A tyrosine on one of the target's helices stands out at this site, forming a hydrophobic patch with its neighbors beside a stretch rich in acidic side chains. The target is a HicB-like antitoxin domain protein from the Terrabacteria group, and the binder is a nanobody, numbered sequentially along its chain. All structures and outcomes here come from computation, and none has been measured.

Target sequence: MRRFAVVLTPDLQDGGYVVTVPSLPGCVTEGDTVEEALANAKDAIALYLQYLNDKGEVPPLDPQSIVATVEVD

Starting nanobody: QVQLQESGGGLVAAGGSLRLSCAASGNFFFLLRMGWYRQAPGKERELVASIIANGRTDYADSVKGRFTISRDNAKNTVYLAMASLKPEDTAVYYCAASRRASGSPLGSSERGYKYWGQGTQVTVSS

Here is the predicted structure of the unmutated complex.
Amino acid sequence: MRRFAVVLTPDLQDGGYVVTVPSLPGCVTEGDTVEEALANAKDAIALYLQYLNDKGEVPPLDPQSIVATVEVD
Amino acid sequence: QVQLQESGGGLVAAGGSLRLSCAASGNFFFLLRMGWYRQAPGKERELVASIIANGRTDYADSVKGRFTISRDNAKNTVYLAMASLKPEDTAVYYCAASRRASGSPLGSSERGYKYWGQGTQVTVSS
């Protein structure tokens, strides 16, 4: 079992959520609810990892990403 | 950002065939769900066919057995082969793409398709 951090951003124009995967550049998906967005993220990550494998690239292992916020004046 | 361009539309006699193509720009085409929609004059836009990243397809009942959707990930292209065309198939056909990697192809999913081509006209004469 591998873990990937995901970031869900509300889609203010269309509703629902856009999901990005910090450790997998370009791996993006969406869902109407948090539950759906997370399910779609699992599928998108699996496809992305297969793409890397087919290219002979080593995918990142559990990178232990940290998501934080900072204040900017 | 994904840009889509349809081609292959035109005028065809009933019973004839056409093949529509949709070229996609941008990276990671293989992650996209692709679909063909159509809109006949005075009607709501409707899903015709969809194909997800793993190649699984789905079709509207009105086109099953006559239309085939396919994709070529090496060329970033999706196709709609249309056979046994009927006057009822006359419409503007739109290529659409979604970042939703899975899920039902036939929900109220027009909102999930955020990338759209400009459309190509298909006219089937009787």

That tyrosine is the target's Y48, and the binder's F28, F30 and L31 in CDR1 gather around it. CDR3 runs along the target strand from V28 to G31 and reaches the acids nearby. Each trial modifies the incumbent, the best design so far, and is judged against it.

Trial 1 changes L to R at position 106, a CDR3 residue with no stable target contact. Predicted binding is essentially unchanged, and the incumbent stays. The arginine finds no partner either, while contacts with the target's A44 and L47 pass from other binder residues to L31 and F30.

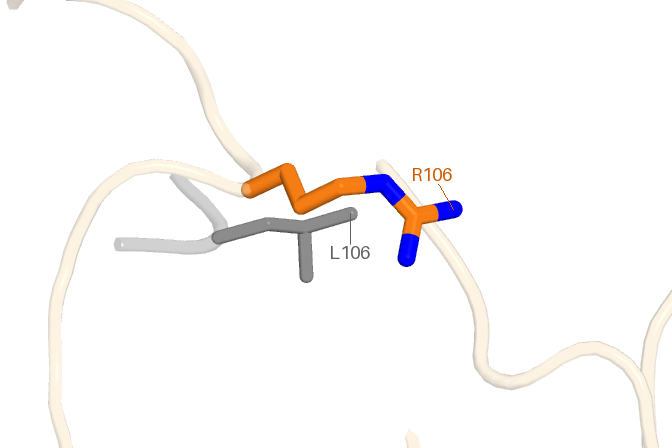
L to R at position 106, with the old side chain gray and the new one orange; target residues would be blue, but none is near enough to draw. Each close-up shows one of several predicted models, with close polar atoms joined by dashes; the text goes by what most predictions agree on, which may be fewer bonds.

Trial 2 combines F to Y at position 28, S to R at 102 and K to G at 114. F28 rests on the target's G26 and Y48, S102 hydrogen-bonds to its N40 and D43, and K114 forms salt bridges with its D11, D14 and E30. The variant ranks worse and cannot be placed reliably. Losing polar anchors at both CDR3 positions may contribute.

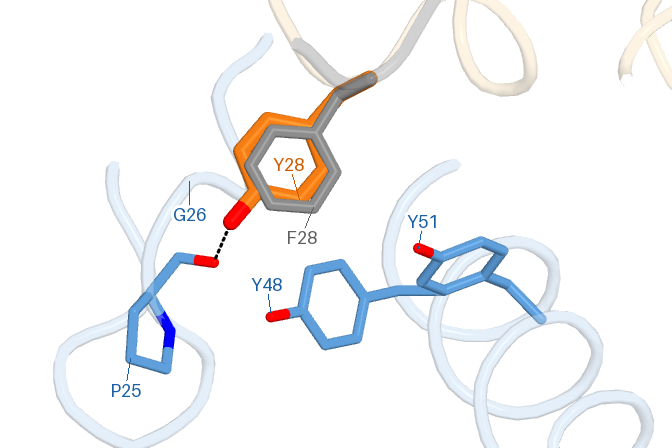
F to Y at position 28, near target P25, G26, Y48 and Y51.

Trial 3 makes L to I at position 31, R to L at 100, S to G at 102 and G to L at 112. L31 touches target Y48, R100 pairs with target D32 and E36, S102 holds the bonds just described, and G112 is free. The set is predicted to diminish binding. No dependable pose emerges, and placing leucine among acids is one plausible cost.

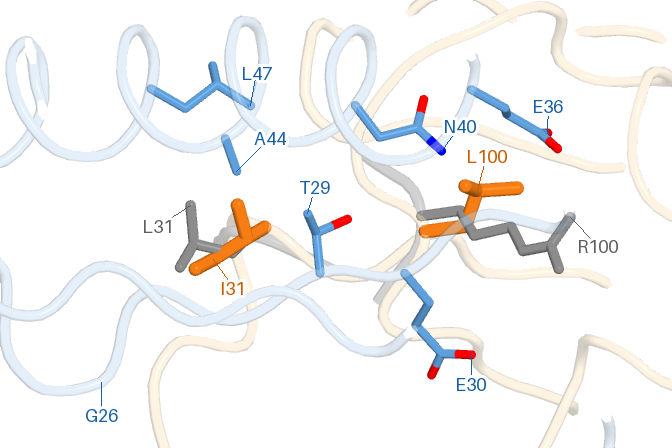
R to L at position 100 and L to I at 31, with target E30, E36, A44 and L47.

Trial 4 tries F to N at position 28, S to R at 102 and K to R at 114, whose old side chains meet target Y48, D43 and E30, among others. Predicted binding is reduced, and the pose is uncertain. Position 114 keeps its charge, so suspicion leans toward the other two substitutions.

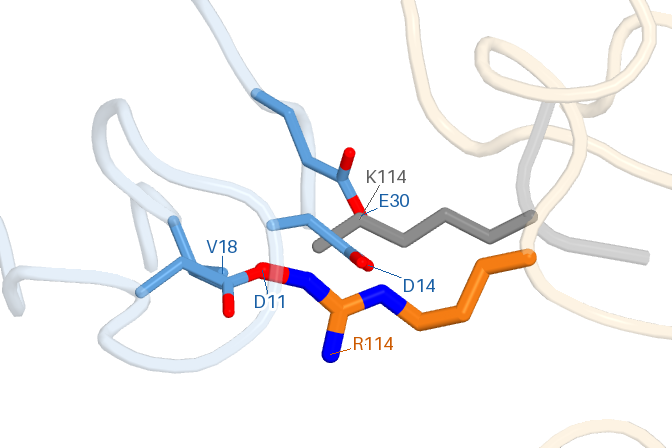
K to R at position 114, beside target D11, D14, V18 and E30.

Trial 5 reworks CDR3 with A to P at position 101, S to Y at 102, P to S at 105 and L to R at 106. A101 lies against target D43 and A44, S102 bonds to N40 and D43, and the other two have no lasting contact. This combination is predicted to boost binding and becomes the incumbent. P101 now covers target A44 and L47, Y102 covers D43 and L47, and S105 grazes E36. Binder R100 adds a salt bridge to E30, while R106 remains unpartnered. Burying more of the helix plausibly outweighs the lost hydrogen bonds, though no single substitution can be credited.

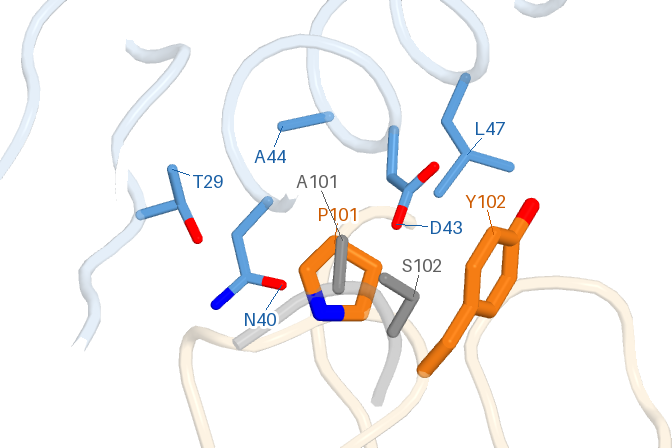
A to P at position 101 and S to Y at 102, with target N40, D43, A44 and L47.

Trial 6 changes only K to N at position 114, where the lysine bridges to target D11, D14 and E30. It is expected to hurt. Asparagine keeps just a hydrogen bond to E30, and binder R99 picks up a salt bridge there. In this setting, a short neutral amide apparently cannot replace the lysine's reach and charge.

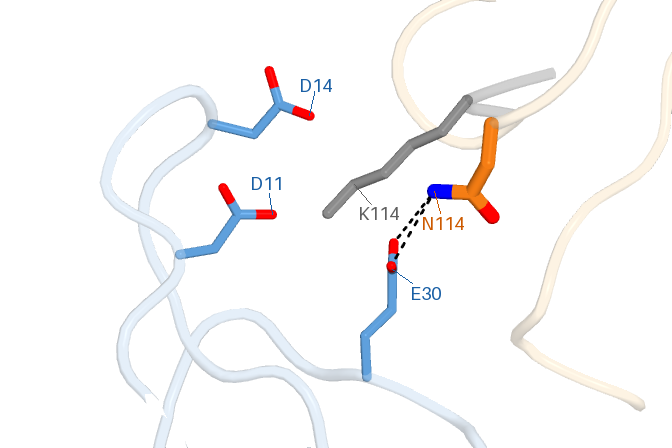
K to N at position 114, with target D11, D14 and E30.

Trial 7 brings F to S at position 28, R to T at 99 and Y to F at 102. On the target, F28 touches P25, G26 and Y48, R99 lies on V28 with a backbone hydrogen bond to T29, and Y102 covers D43 and L47. The design ranks far worse, with no trustworthy placement. Serine cannot fill a phenyl ring's space, which may explain part of the drop.

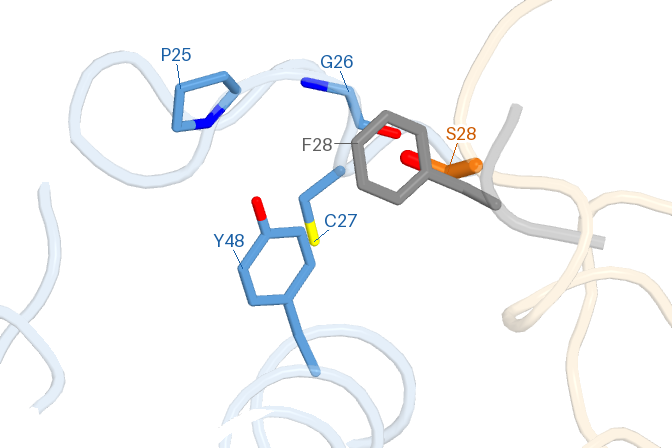
F to S at position 28, with target P25, G26, C27 and Y48.

Trial 8 joins F to V at position 28, F to Y at 30, Y to S at 102 and K to D at 114. The three rings cover target Y48, Y51 and L47, and the lysine sits among acids. These are predicted to destabilize the complex severely. The pose is unresolved, but lost aromatic surface and charge repulsion are both likely costs.

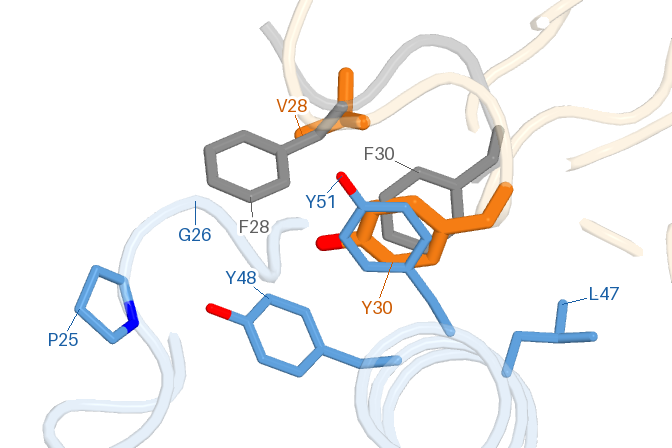
F to Y at position 30 and F to V at 28, with target P25, G26, Y48 and Y51.

Trial 9 makes F to Y at position 28, F to P at 30, R to K at 100 and S to T at 104. Both phenylalanines touch target Y48, R100 bridges to E30, D32 and E36, and S104 brushes E36. Predicted binding is sharply reduced, leaving no credible pose. Proline may distort CDR1, and lysine offers fewer hydrogen-bonding directions than arginine.

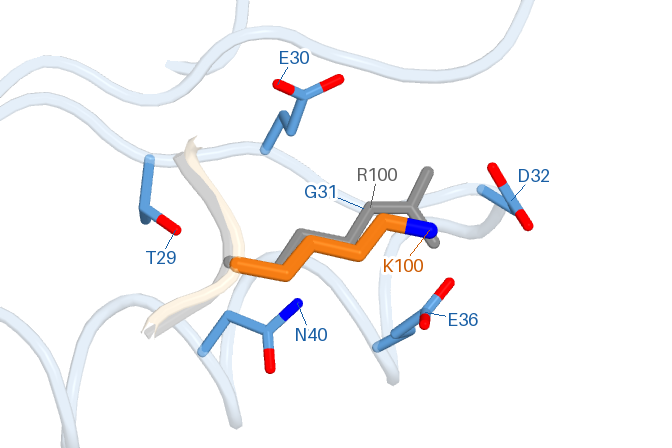
R to K at position 100, among target E30, D32 and E36.

Trial 10 is I to S at position 52, a CDR2 residue that makes no persistent target contact. It ranks better and is carried forward. The serine stays off the target too, so contacts do not explain the gain. An effect on the nanobody's own loop shape is possible.

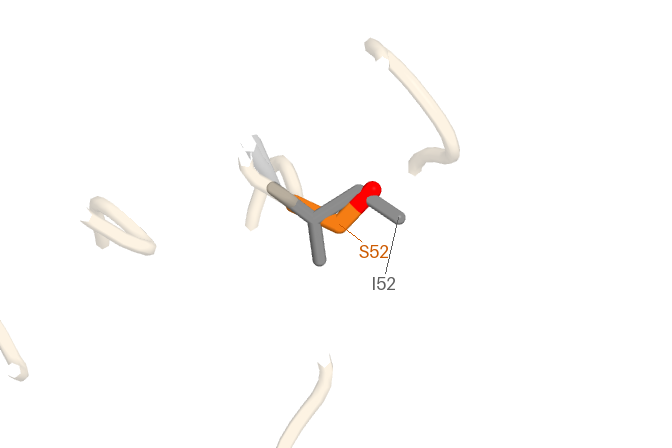
I to S at position 52, with no target residue close enough to show.

Trial 11 tests R to S at position 56, also in CDR2 and clear of the target. Predicted binding is about the same, so R56 stays. The serine engages nothing, and the only addition is binder R99 touching target T29.

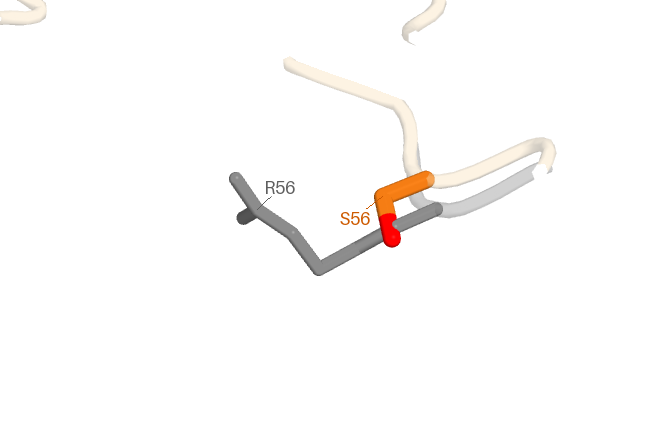
R to S at position 56, with no target residue in drawing range.

Trial 12 introduces F to R at position 28, F to K at 30, Y to S at 102 and R to Y at 111. The rings cover the target's hydrophobic patch, and R111 now reaches its D32 and the backbone of D14. The set is expected to hurt badly. No convincing pose is found, and charged side chains probably suit the surface around Y48 poorly.

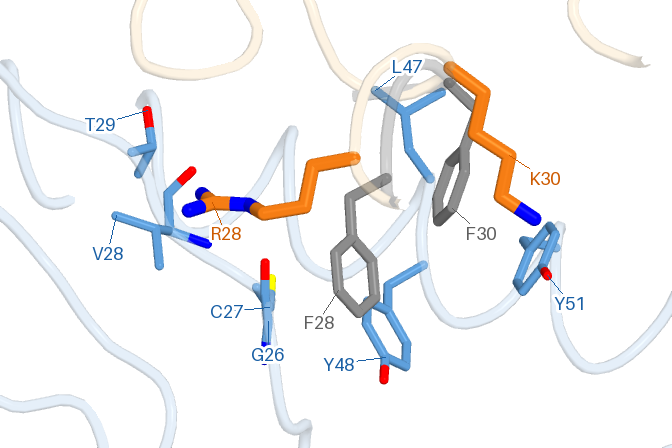
F to R at position 28 and F to K at 30, overlaid on the earlier design's pose near target G26, L47, Y48 and Y51.

Trial 13 swaps R to M at position 99, which sits on target V28 and bonds through its backbone to T29. The substitution is predicted to diminish binding. Methionine keeps that bond and lies along V28, T29 and E30, but binder F28 loses target P25, S105 loses its bond to E36, and K114 loses its salt bridge to E30. A good local fit seems to come at the expense of contacts elsewhere.

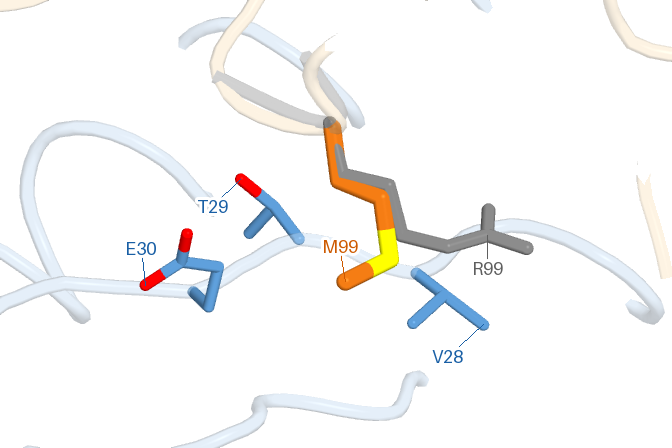
R to M at position 99, along target V28, T29 and E30.

Trial 14 has N to S at position 54, S to R at 105, S to R at 108 and K to N at 114. N54 and S108 are off the interface, S105 makes a backbone hydrogen bond to target E36, and K114 pairs with D14 and E30. The variant ranks worse. R105 only skims E36, S54 and R108 find no partner, and N114 hydrogen-bonds to E30. Added positive charge evidently does not make up for the lost pairings.

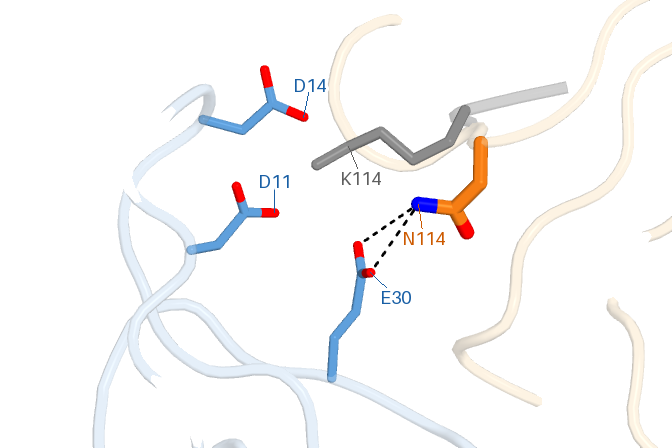
K to N at position 114, facing target D11, D14 and E30.

Trial 15 applies F to G at position 28, F to I at 30 and Y to K at 102, replacing rings that together cover target P25, G26, D43, L47, Y48 and Y51. Predicted binding falls steeply. G28 hardly reaches G26, and I30 retains only Y51. K102 gains a salt bridge to D43 but leaves L47, and binder R100 lets go of E30. Although L31 picks up target C27 and Y48, neither that nor the new ion pair appears to replace the aromatic coverage.

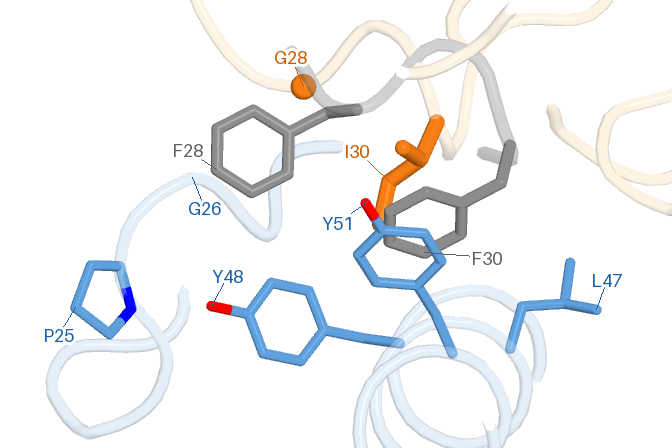
F to I at position 30 and F to G at 28, with target G26, L47, Y48 and Y51.

Trial 16 combines L to Y at position 32, Y to W at 113 and K to N at 114. The first two have no regular target contact, while K114 pairs with target D14 and E30. Together they are predicted to stabilize the complex, and this becomes the incumbent. Y32 and W113 stay off the target, N114 hydrogen-bonds to E30, and binder S105 gains a hydrogen bond to D32. Since N114 alone ranks worse in trial 6, the larger rings may be supporting the loops from within, but the contacts cannot establish that.

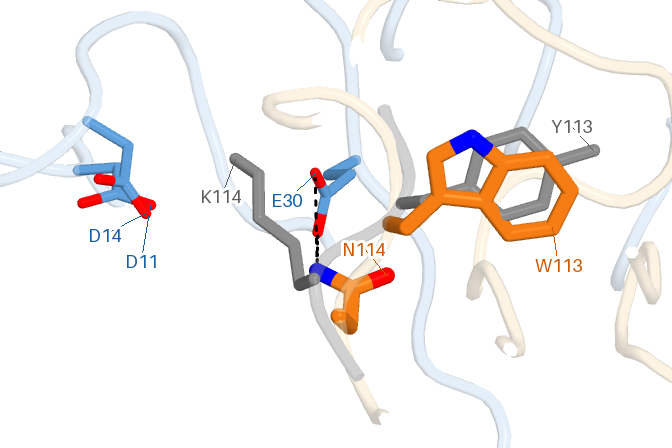
K to N at position 114 and Y to W at 113, with target D11, D14 and E30.

Trial 17 makes L to V at position 31, R to K at 100, Y to K at 102 and N to V at 114. L31 and Y102 flank target L47, R100 engages E30, D32 and E36, and N114 bonds to E30. The result ranks far worse and has no reliable pose. Both the hydrophobic and the polar contacts are plausibly weakened.

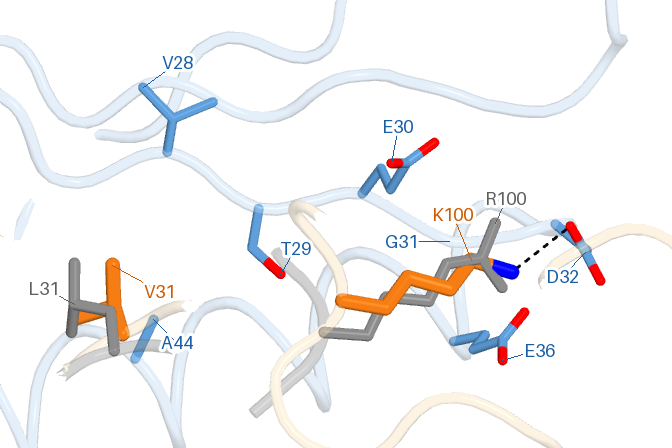
R to K at position 100 and L to V at 31, with target E30, D32, E36 and A44.

Trial 18 changes N to H at position 27, R to F at 100, Y to L at 102 and R to Y at 106. N27 lightly touches target Y51, R100 and Y102 hold the contacts just described, and R106 now pairs with D32 and bonds to the backbone of D14. Predicted binding is greatly reduced, and the binder cannot be positioned with confidence. Removing both arginines probably leaves the acids poorly compensated.

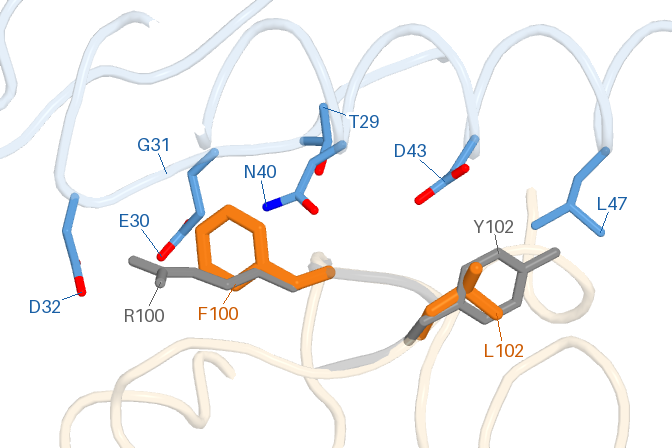
R to F at position 100 and Y to L at 102, superposed on the earlier design's pose near target E30, D32, D43 and L47.

The best design overall is the one from trial 16, which also carries the substitutions of trials 5 and 10. It ranks far better than the start, and its predicted interface is confident.

Final nanobody: QVQLQESGGGLVAAGGSLRLSCAASGNFFFLYRMGWYRQAPGKERELVASISANGRTDYADSVKGRFTISRDNAKNTVYLAMASLKPEDTAVYYCAASRRPYGSSRGSSERGWNYWGQGTQVTVSS

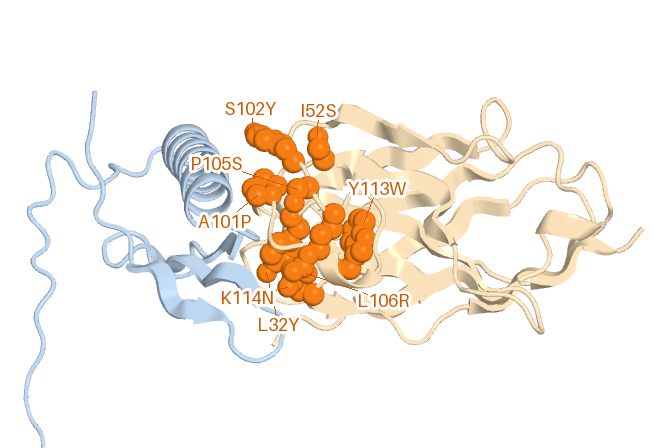
The final complex, with the target pale blue, the binder pale orange and the side chains that differ from the start as orange spheres.

The predictions favor a binder that covers the target's hydrophobic patch with large nonpolar or aromatic side chains. That means binder F28 against P25, G26 and Y48, F30 against L47, Y48 and Y51, and L31, A53, P101 and Y102 around L47. The acidic stretch favors arginines, with R99 along the strand, R100 between E30, D32 and E36, and R106 and R111 toward D14. Small polar residues complete the interface, S105 at D32 and E36 and N114 at E30, although asparagine is favored over lysine only in the design that also has Y32 and W113.

The predictions argue against shrinking or charging the rings at 28, 30 and 102, replacing R100 even with lysine, and trading R99 for methionine. Only the last of these is tested alone, so the others are patterns across combined substitutions. Extra arginines that find no partner show no clear benefit, while positions off the interface, such as 52, can still improve predicted binding.